How does a small helical protein take hold of a surface where charged side chains, hydrophobic patches and loop backbone lie side by side? Any polar group it buries gives up water and needs a partner in return. That is the problem posed by our target, shikimate kinase from Hyphomicrobiales.

Here is the target: MQNTIIYLIGHYGVGKLTIGKAIVEATTARLFDNHLANNVIFSLIREDGRTKIPERAWDLIMTIRRQALIAIAEIAPRDASFVLTNALMEDDPLDRQCYDEVVATARRRDGIFVPVLLSASDEAHARRIPSLERGERLKMTDAEGAAIVRRTKRLLVVDHSHRLDIDTTTLPAAEAARRIIDHADAIALSRRT

And here is the starting minibinder, 93 residues long: MRRSRYRRYSRALFLALLARMFELWARESGIDDEKQMMAILYRVASQVAAGLKSPGYEYFARIFDEAVAYLREQGYDVSGVEFEDLLDFVLDS

Backbone model:
């Protein structure tokens, strides 16, 4: 796998970072987790868990992320591959801009871009074992699951020919990584023909 | 591979815990932005995993306990779930 940018996109808890690490272990790719840019700014501000992060801080985080993409496009070795991660939401115009900038970075490198949409089913099962007087089993209701989905917002709609969708519910991270690598290698092969 | 204790619990339980924690956090902080909460919580999780002090640990541990108490009152089986299980779930995101 050479000159490839893999973009792992998904909600919390789908395994973006764990899968990203598995790809890096199996390849020469480098991981640029979206939290790296956050941590530059967060390490300079005092956090007690409840103090509002100023809008200025988010602006600076965006600037840092953009500079990292410039370094990938202009400085990184031409044969280098990268794994990026993010939770990109459809109704956030900054998230679409973030996505478009990564696509453009791959284009500037004449590289392969692979957007990977990771999903996991929400299993709603709840057992009231300590409180079940009648031996009933209770599940988390569909209404509670729907409320969680509404609060998490919709993922960015990705319309890219290299798009790969992976359901991670029961899939080990190493197997997900293998599928992503094989997909990227198949794209690379088709470009040489 | 890191042992993932949280996997003995359903994903839906952790998502419900996070949803309730966000309601409490938003009320107390005045911030209606789940992305901000999750970014800060991820930093807490990362610091704990590295054996570092985290300024937000005690705050999020408290609202986690309140979320667990709420879900227990609603009839969910929360037996044995620890804040560190939630932090591991967050890191696996």
């Amino acid at each position: 796998m050479q000159n490839t940018i893999i973009y792992l996109i998904g909600h919390y808890g789908v395994g973006k970072l764990t899968i990203g690490k598995a790809i890096v272990e199996a390849t020469t790719a480098r991981l640029f987790d979206n939290h790296l840019a956050n941590n530059v700014i967060f390490s300079l501000i005092r956090e007690d868990g409840r103090t509002k992060i100023p809008e200025r801080a988010w602006d600076l985080i965006m600037t840092i992320r953009r500079q990292a993409l410039i370094a990938i496009a202009e400085i990184a070795p031409r044969d280098a591959s990268f794994v990026l991660t993010n939770a990109l939401m459809e109704d956030d115009p900054l998230d679409r801009q973030c996505y478009d900038e990564v696509v453009a970075t791959a284009r500037r490198r004449d590289g392969i871009f692979v957007p990977v949409l990771l999903s996991a089913s929400d299993e709603a099962h709840a057992r009231r074992i300590p409180s079940l007087e009648r031996g009933e089993r209770l599940k988390m209701t569909d209404a509670e699951g729907a409320a969680i989905v509404r609060r998490t917002k919709r993922l960015l709609v990705v319309d890219h020919s290299h798009r790969l969708d992976i359901d991670t519910t029961t899939l080990p991270a190493a197997e997900a990584a293998r599928r992503i690598i094989d997909h990227a290698d198949a794209i690379a092969l088709s470009r040489r023909t | 591979m890191r042992r993932s204790r949280y996997r003995r619990y359903s994903r839906a339980l952790f998502l419900a815990l996070l949803a309730r924690m966000f309601e409490l956090w938003a009320r107390e902080s005045g911030i209606d932005d789940e992305k901000q909460m999750m970014a800060i919580l991820y930093r807490v999780a990362s610091q704990v995993a590295a054996g570092l002090k985290s300024p937000g640990y005690e705050y999020f541990a408290r609202i986690f306990d309140e979320a667990v108490a709420y879900l227990r009152e609603q009839g969910y089986d929360v037996s044995g779930v620890e804040f560190e299980d939630l932090l591991d779930f967050v890191l696996d995101s």

Every structure, and every verdict on whether binding rises, falls or holds, is computed rather than measured. Each trial mutates the parent sequence, meaning the best design so far.

We begin with binder Ser10 to Leu, at a loop position with no lasting hold on the target. With this mutation, predicted binding appears unaffected. Leucine finds no steady partner either, so its extra hydrophobic surface presumably goes unused.

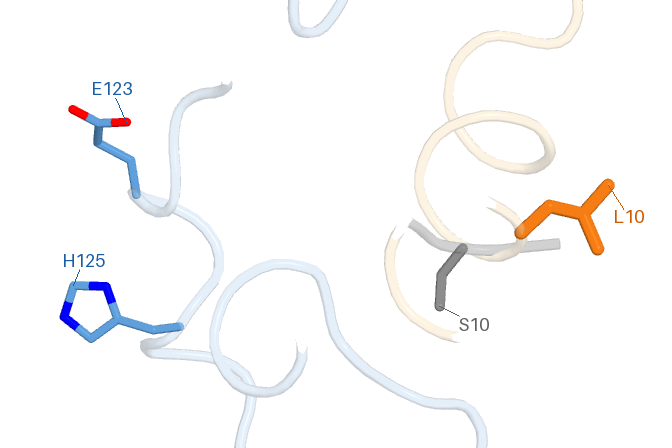
Ser10 to Leu, with the old side chain gray, the new one orange, and target Glu123 and His125 blue. Here and below, any dashes link polar atoms that lie close in one sampled model; some don't hold up in repeat predictions, and the text doesn't count them.

Next is Arg43 to Gln, in the binder's second helix, where arginine hydrogen bonds to target Asn39 and rests against Phe42. Relative to the parent sequence, this variant is predicted to bind about the same. Glutamine keeps only the Phe42 contact, but the binder shifts and its Glu23 pairs with target Arg134, which may compensate.

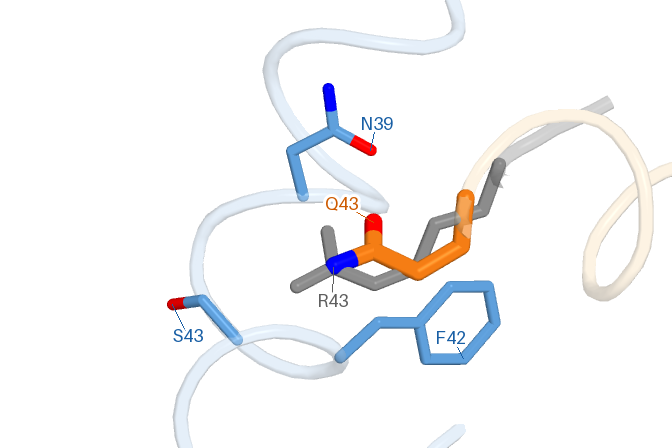
Arg43 to Gln, beside target Asn39, Phe42 and Ser43.

On the same helix, Gln36 lies against target Ile53 and Trp58. If we mutate Gln36 to Trp, the complex is expected to form about as readily. In a shifted pose, the ring touches target Lys52 and Trp58, apparently trading one contact for another.

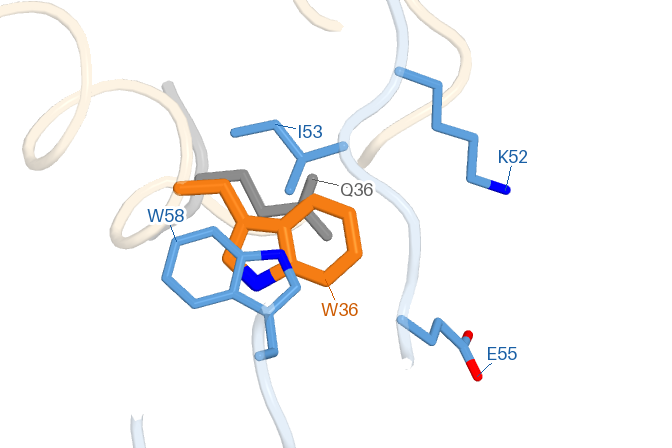
Gln36 to Trp, among target Lys52, Ile53 and Trp58.

Arg11 to Pro replaces a first-helix residue that touches target Ala120 and hydrogen bonds to the backbone of Gly13. In silico, it looks like a wash. Proline makes no persistent contact, which suggests that the arginine's interactions contribute little here.

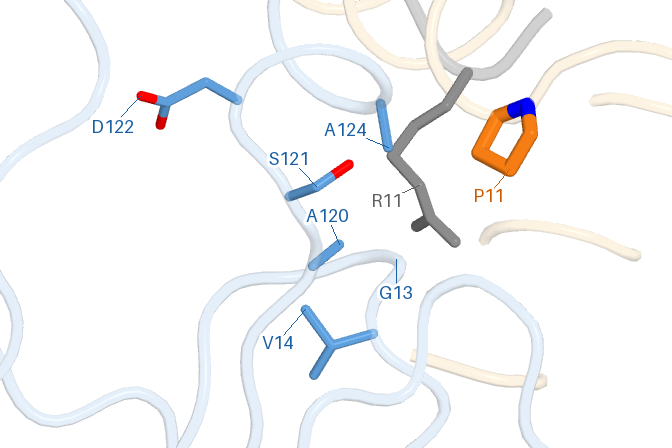
Arg11 to Pro, near target Gly13, Ala120 and Asp122.

We return to the glutamine beside target Ile53 and Trp58 with Gln36 to Asp. Modelled binding appears unchanged. The shorter side chain keeps Trp58 and loses Ile53, and its charge finds no salt bridge. The starting design is still the parent sequence.

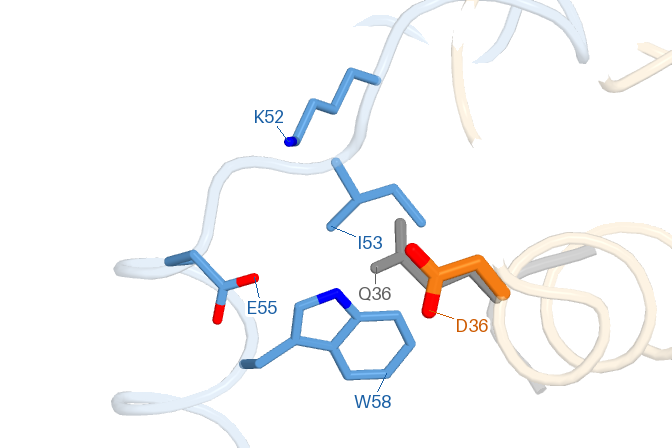
Gln36 to Asp, with target Lys52, Ile53 and Trp58.

Now two mutations come together, Ser29 to Arg and Phe89 to Arg. The serine, in the first helix, touches target Arg50, and the phenylalanine, in the fourth, covers target Gly13. This variant is predicted to bind far worse, and it cannot be placed reliably on the target. Repulsion from Arg50 or loss of the aromatic contact could be responsible, but we cannot separate them.

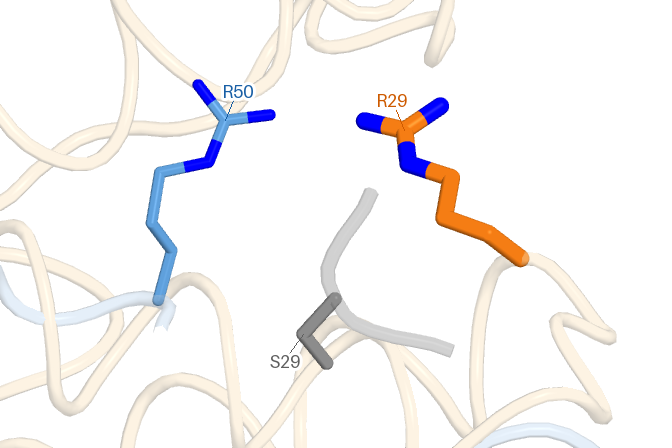
Ser29 to Arg beside target Arg50, with the variant laid onto the parent's pose.

In the second helix, binder Ile40 leans on target Ile53. If we change Ile40 to Lys, the complex is expected to form more readily. The pose adjusts, and lysine keeps Ile53 while touching target Gly49 and hydrogen bonding to the backbone of Thr51. Its long hydrocarbon stem probably preserves the packing while its amine satisfies a loop carbonyl. This becomes the parent sequence.

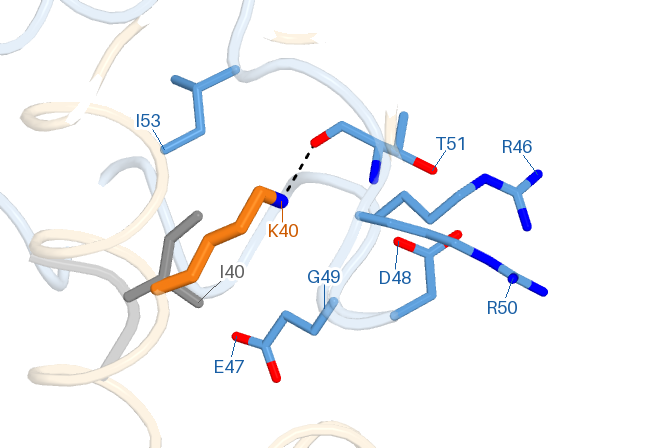
Ile40 to Lys, alongside target Gly49, Thr51 and Ile53.

Trp25 to Tyr alters a first-helix residue that hydrogen bonds to the backbone of target Gly49. Computationally, this looks like a downgrade. Tyrosine only grazes Gly49, probably because its hydroxyl cannot sit where the indole nitrogen does. We keep the tryptophan.

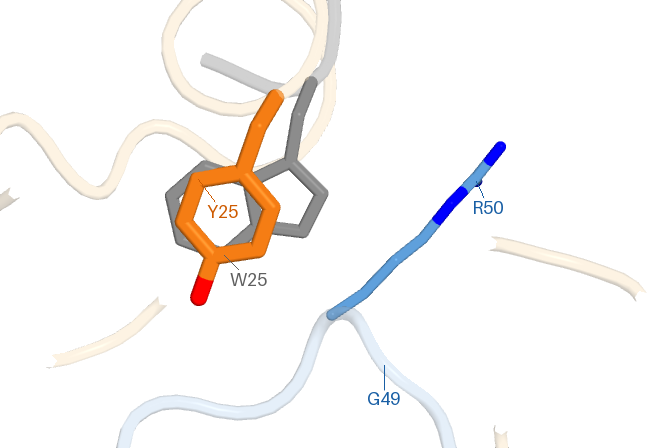
Trp25 to Tyr, next to target Gly49 and Arg50.

The next trial combines Arg43 to Tyr with Gly56 to Ser. The arginine now contacts target Asn39, Phe42 and Ser43 and forms a salt bridge with Glu47, which the third-helix glycine just brushes. With both mutations, predicted binding appears enhanced. Tyrosine lies across Asn39, Phe42 and Ser43, serine meets target Asp48, and in the shifted pose binder Lys40 takes over the bridge to Glu47. Ring packing, the serine contact and the new pairing may all contribute. Both mutations carry forward.

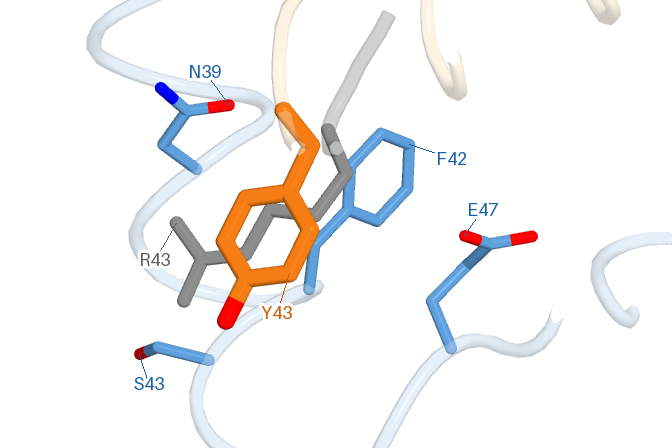
Arg43 to Tyr, with target Asn39, Phe42, Ser43 and Glu47.

Glu23 to Asp shortens a first-helix side chain that currently forms a salt bridge with target Arg137. Against the parent sequence, it is predicted to bind about equally. Aspartate loses the bridge and scarcely reaches target Ser131, so that ion pair seems dispensable. Glu23 stays.

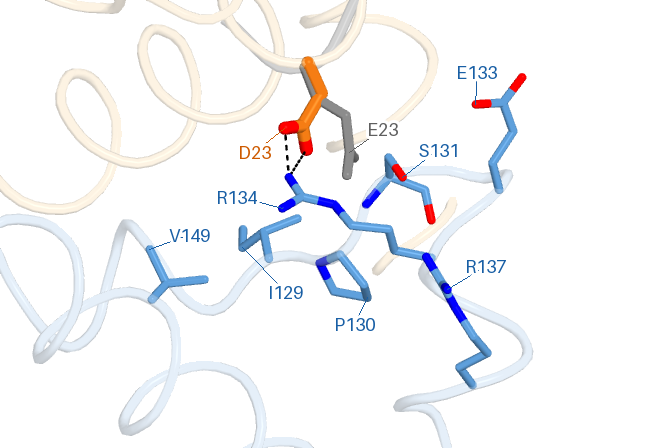
Glu23 to Asp, near target Ser131 and Arg137.

Binder Gln36 by now touches target Lys52, Ile53 and Trp58 and hydrogen bonds to the Ile53 backbone. If we mutate Gln36 to Glu, the complex is expected to form more readily. The pose shifts, and glutamate retains all of this while adding a salt bridge to Lys52. Charge and reach together probably matter, since tryptophan lacks the charge and aspartate is shorter, although both were tried in an earlier parent. Glu36 joins the parent sequence.

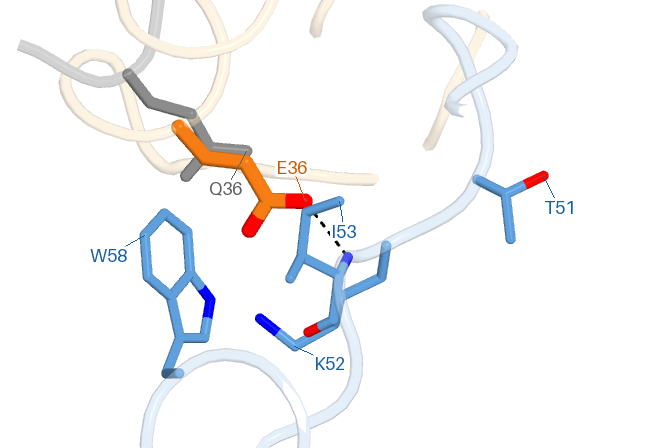
Gln36 to Glu, among target Lys52, Ile53 and Trp58.

Now we pair Tyr43 to Ala with Tyr70 to Phe. Tyr43 spans target Asn39, Phe42, Ser43 and Glu47, while Tyr70, in the third helix, has no regular partner on the target. In silico, the pair is a step down. Alanine reaches only Phe42, and the binder moves, with its Phe70 meeting target Pro130 and Glu133. Losing the ring at 43 is a plausible cause, though this trial does not isolate it.

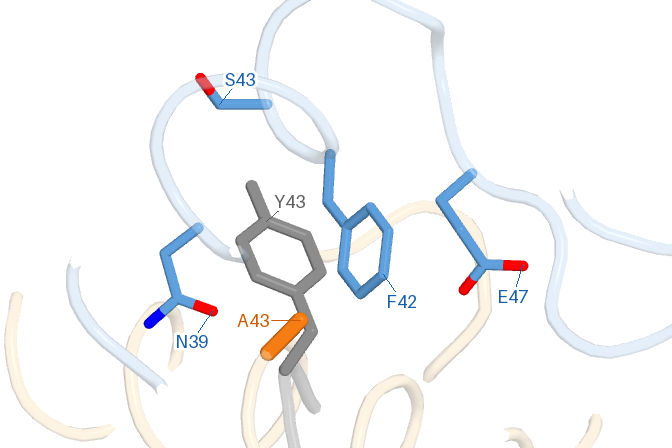
Tyr43 to Ala, facing target Asn39, Phe42, Ser43 and Glu47.

Leu15 to Glu and Ser29 to Leu both fall in the first helix, where the original residues touch target Arg151 and Arg50, respectively. In their presence, modelled binding appears diminished. Glutamate pairs with target Arg127 and Leu29 stays against Arg50, but the pose changes, and binder Phe89 and Ser93 let go of target Gly13. The new salt bridge may not repay those losses, and either mutation could be responsible.

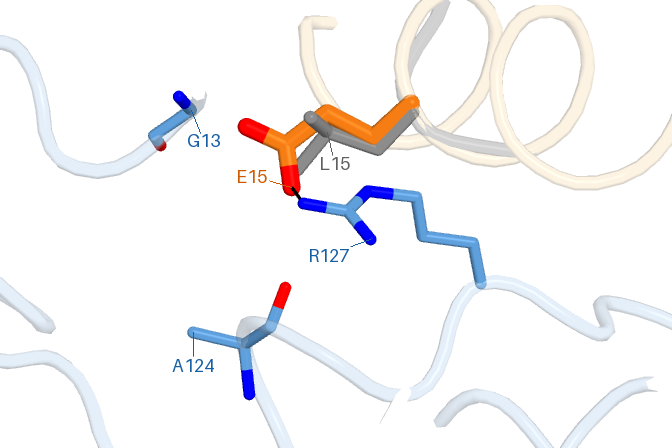
Leu15 to Glu near target Gly13, Ala124 and Arg127, with the old binder laid onto the new pose.

What about Tyr43 to Thr alone, replacing the ring that covers target Asn39, Phe42, Ser43 and Glu47? Relative to the parent sequence, it is predicted to bind worse. Threonine merely skims Asn39, Phe42 and Glu47. Since glutamine can stand in for arginine here, while both variants with short side chains fall behind, this position probably needs reach.

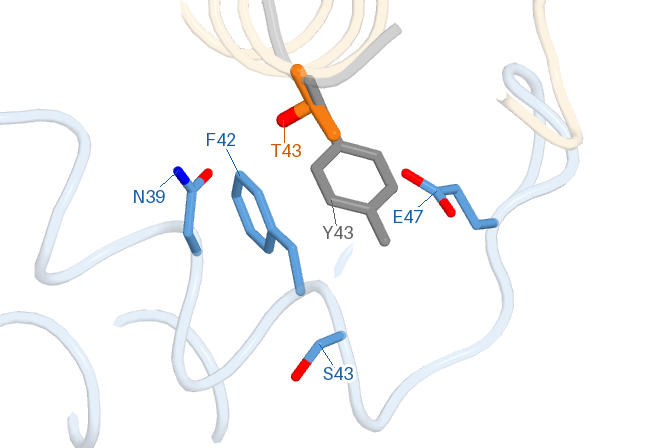
Tyr43 to Thr, opposite target Asn39, Phe42 and Glu47.

Ile31 to Tyr comes with Glu36 to Leu. The isoleucine, in a binder loop, rests on target Lys52, and the glutamate pairs with that lysine while contacting Ile53 and Trp58. With both mutations, the complex is expected to form far less readily. No dependable pose emerges, so contacts cannot explain the result. Leucine can form neither of glutamate's polar bonds and tyrosine might crowd the lysine, but these are inferences.

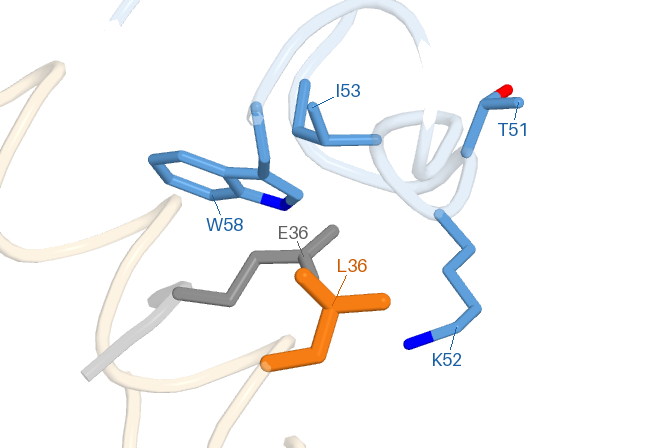
Glu36 to Leu, laid onto the parent's pose, with target Lys52, Ile53 and Trp58.

The best design overall therefore carries Gln36 to Glu, Ile40 to Lys, Arg43 to Tyr and Gly56 to Ser. Its interface is modelled with confidence, and it is predicted to bind far better than the start.

Here is its sequence: MRRSRYRRYSRALFLALLARMFELWARESGIDDEKEMMAKLYYVASQVAAGLKSPSYEYFARIFDEAVAYLREQGYDVSGVEFEDLLDFVLDS

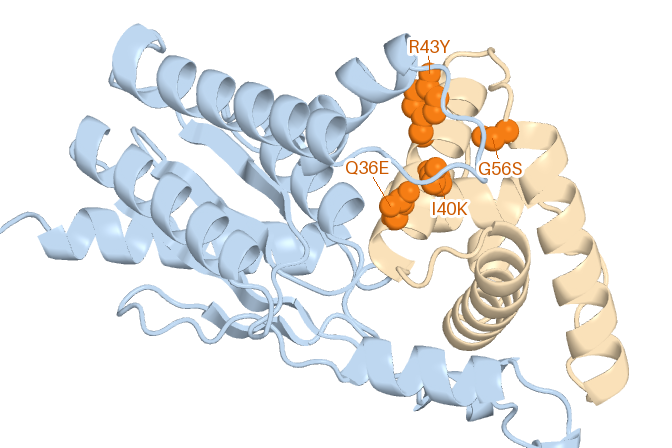
The whole final complex, with the target pale blue, the binder pale orange and the mutated side chains as orange spheres.

So what does this target want? The predictions favor a second helix matched to the target's stretch from Asn39 to Trp58. At binder position 36, that means an acid long enough to reach target Lys52. At 40, it means a lysine that packs against target Ile53 and bonds to Glu47 and the Thr51 backbone. At 43, it means a large side chain over target Phe42, best seen as tyrosine accompanied by binder Ser56. Tryptophan at 25 is preferred for its bond to the target's Gly49 backbone.

The substitutions tried at binder positions 10, 11 and 23 make little predicted difference. The predictions disfavor short side chains at 43, tyrosine at 25 and the paired changes at 15 and 29. Above all, they disfavor arginines at both 29 and 89, and tyrosine at 31 combined with leucine at 36.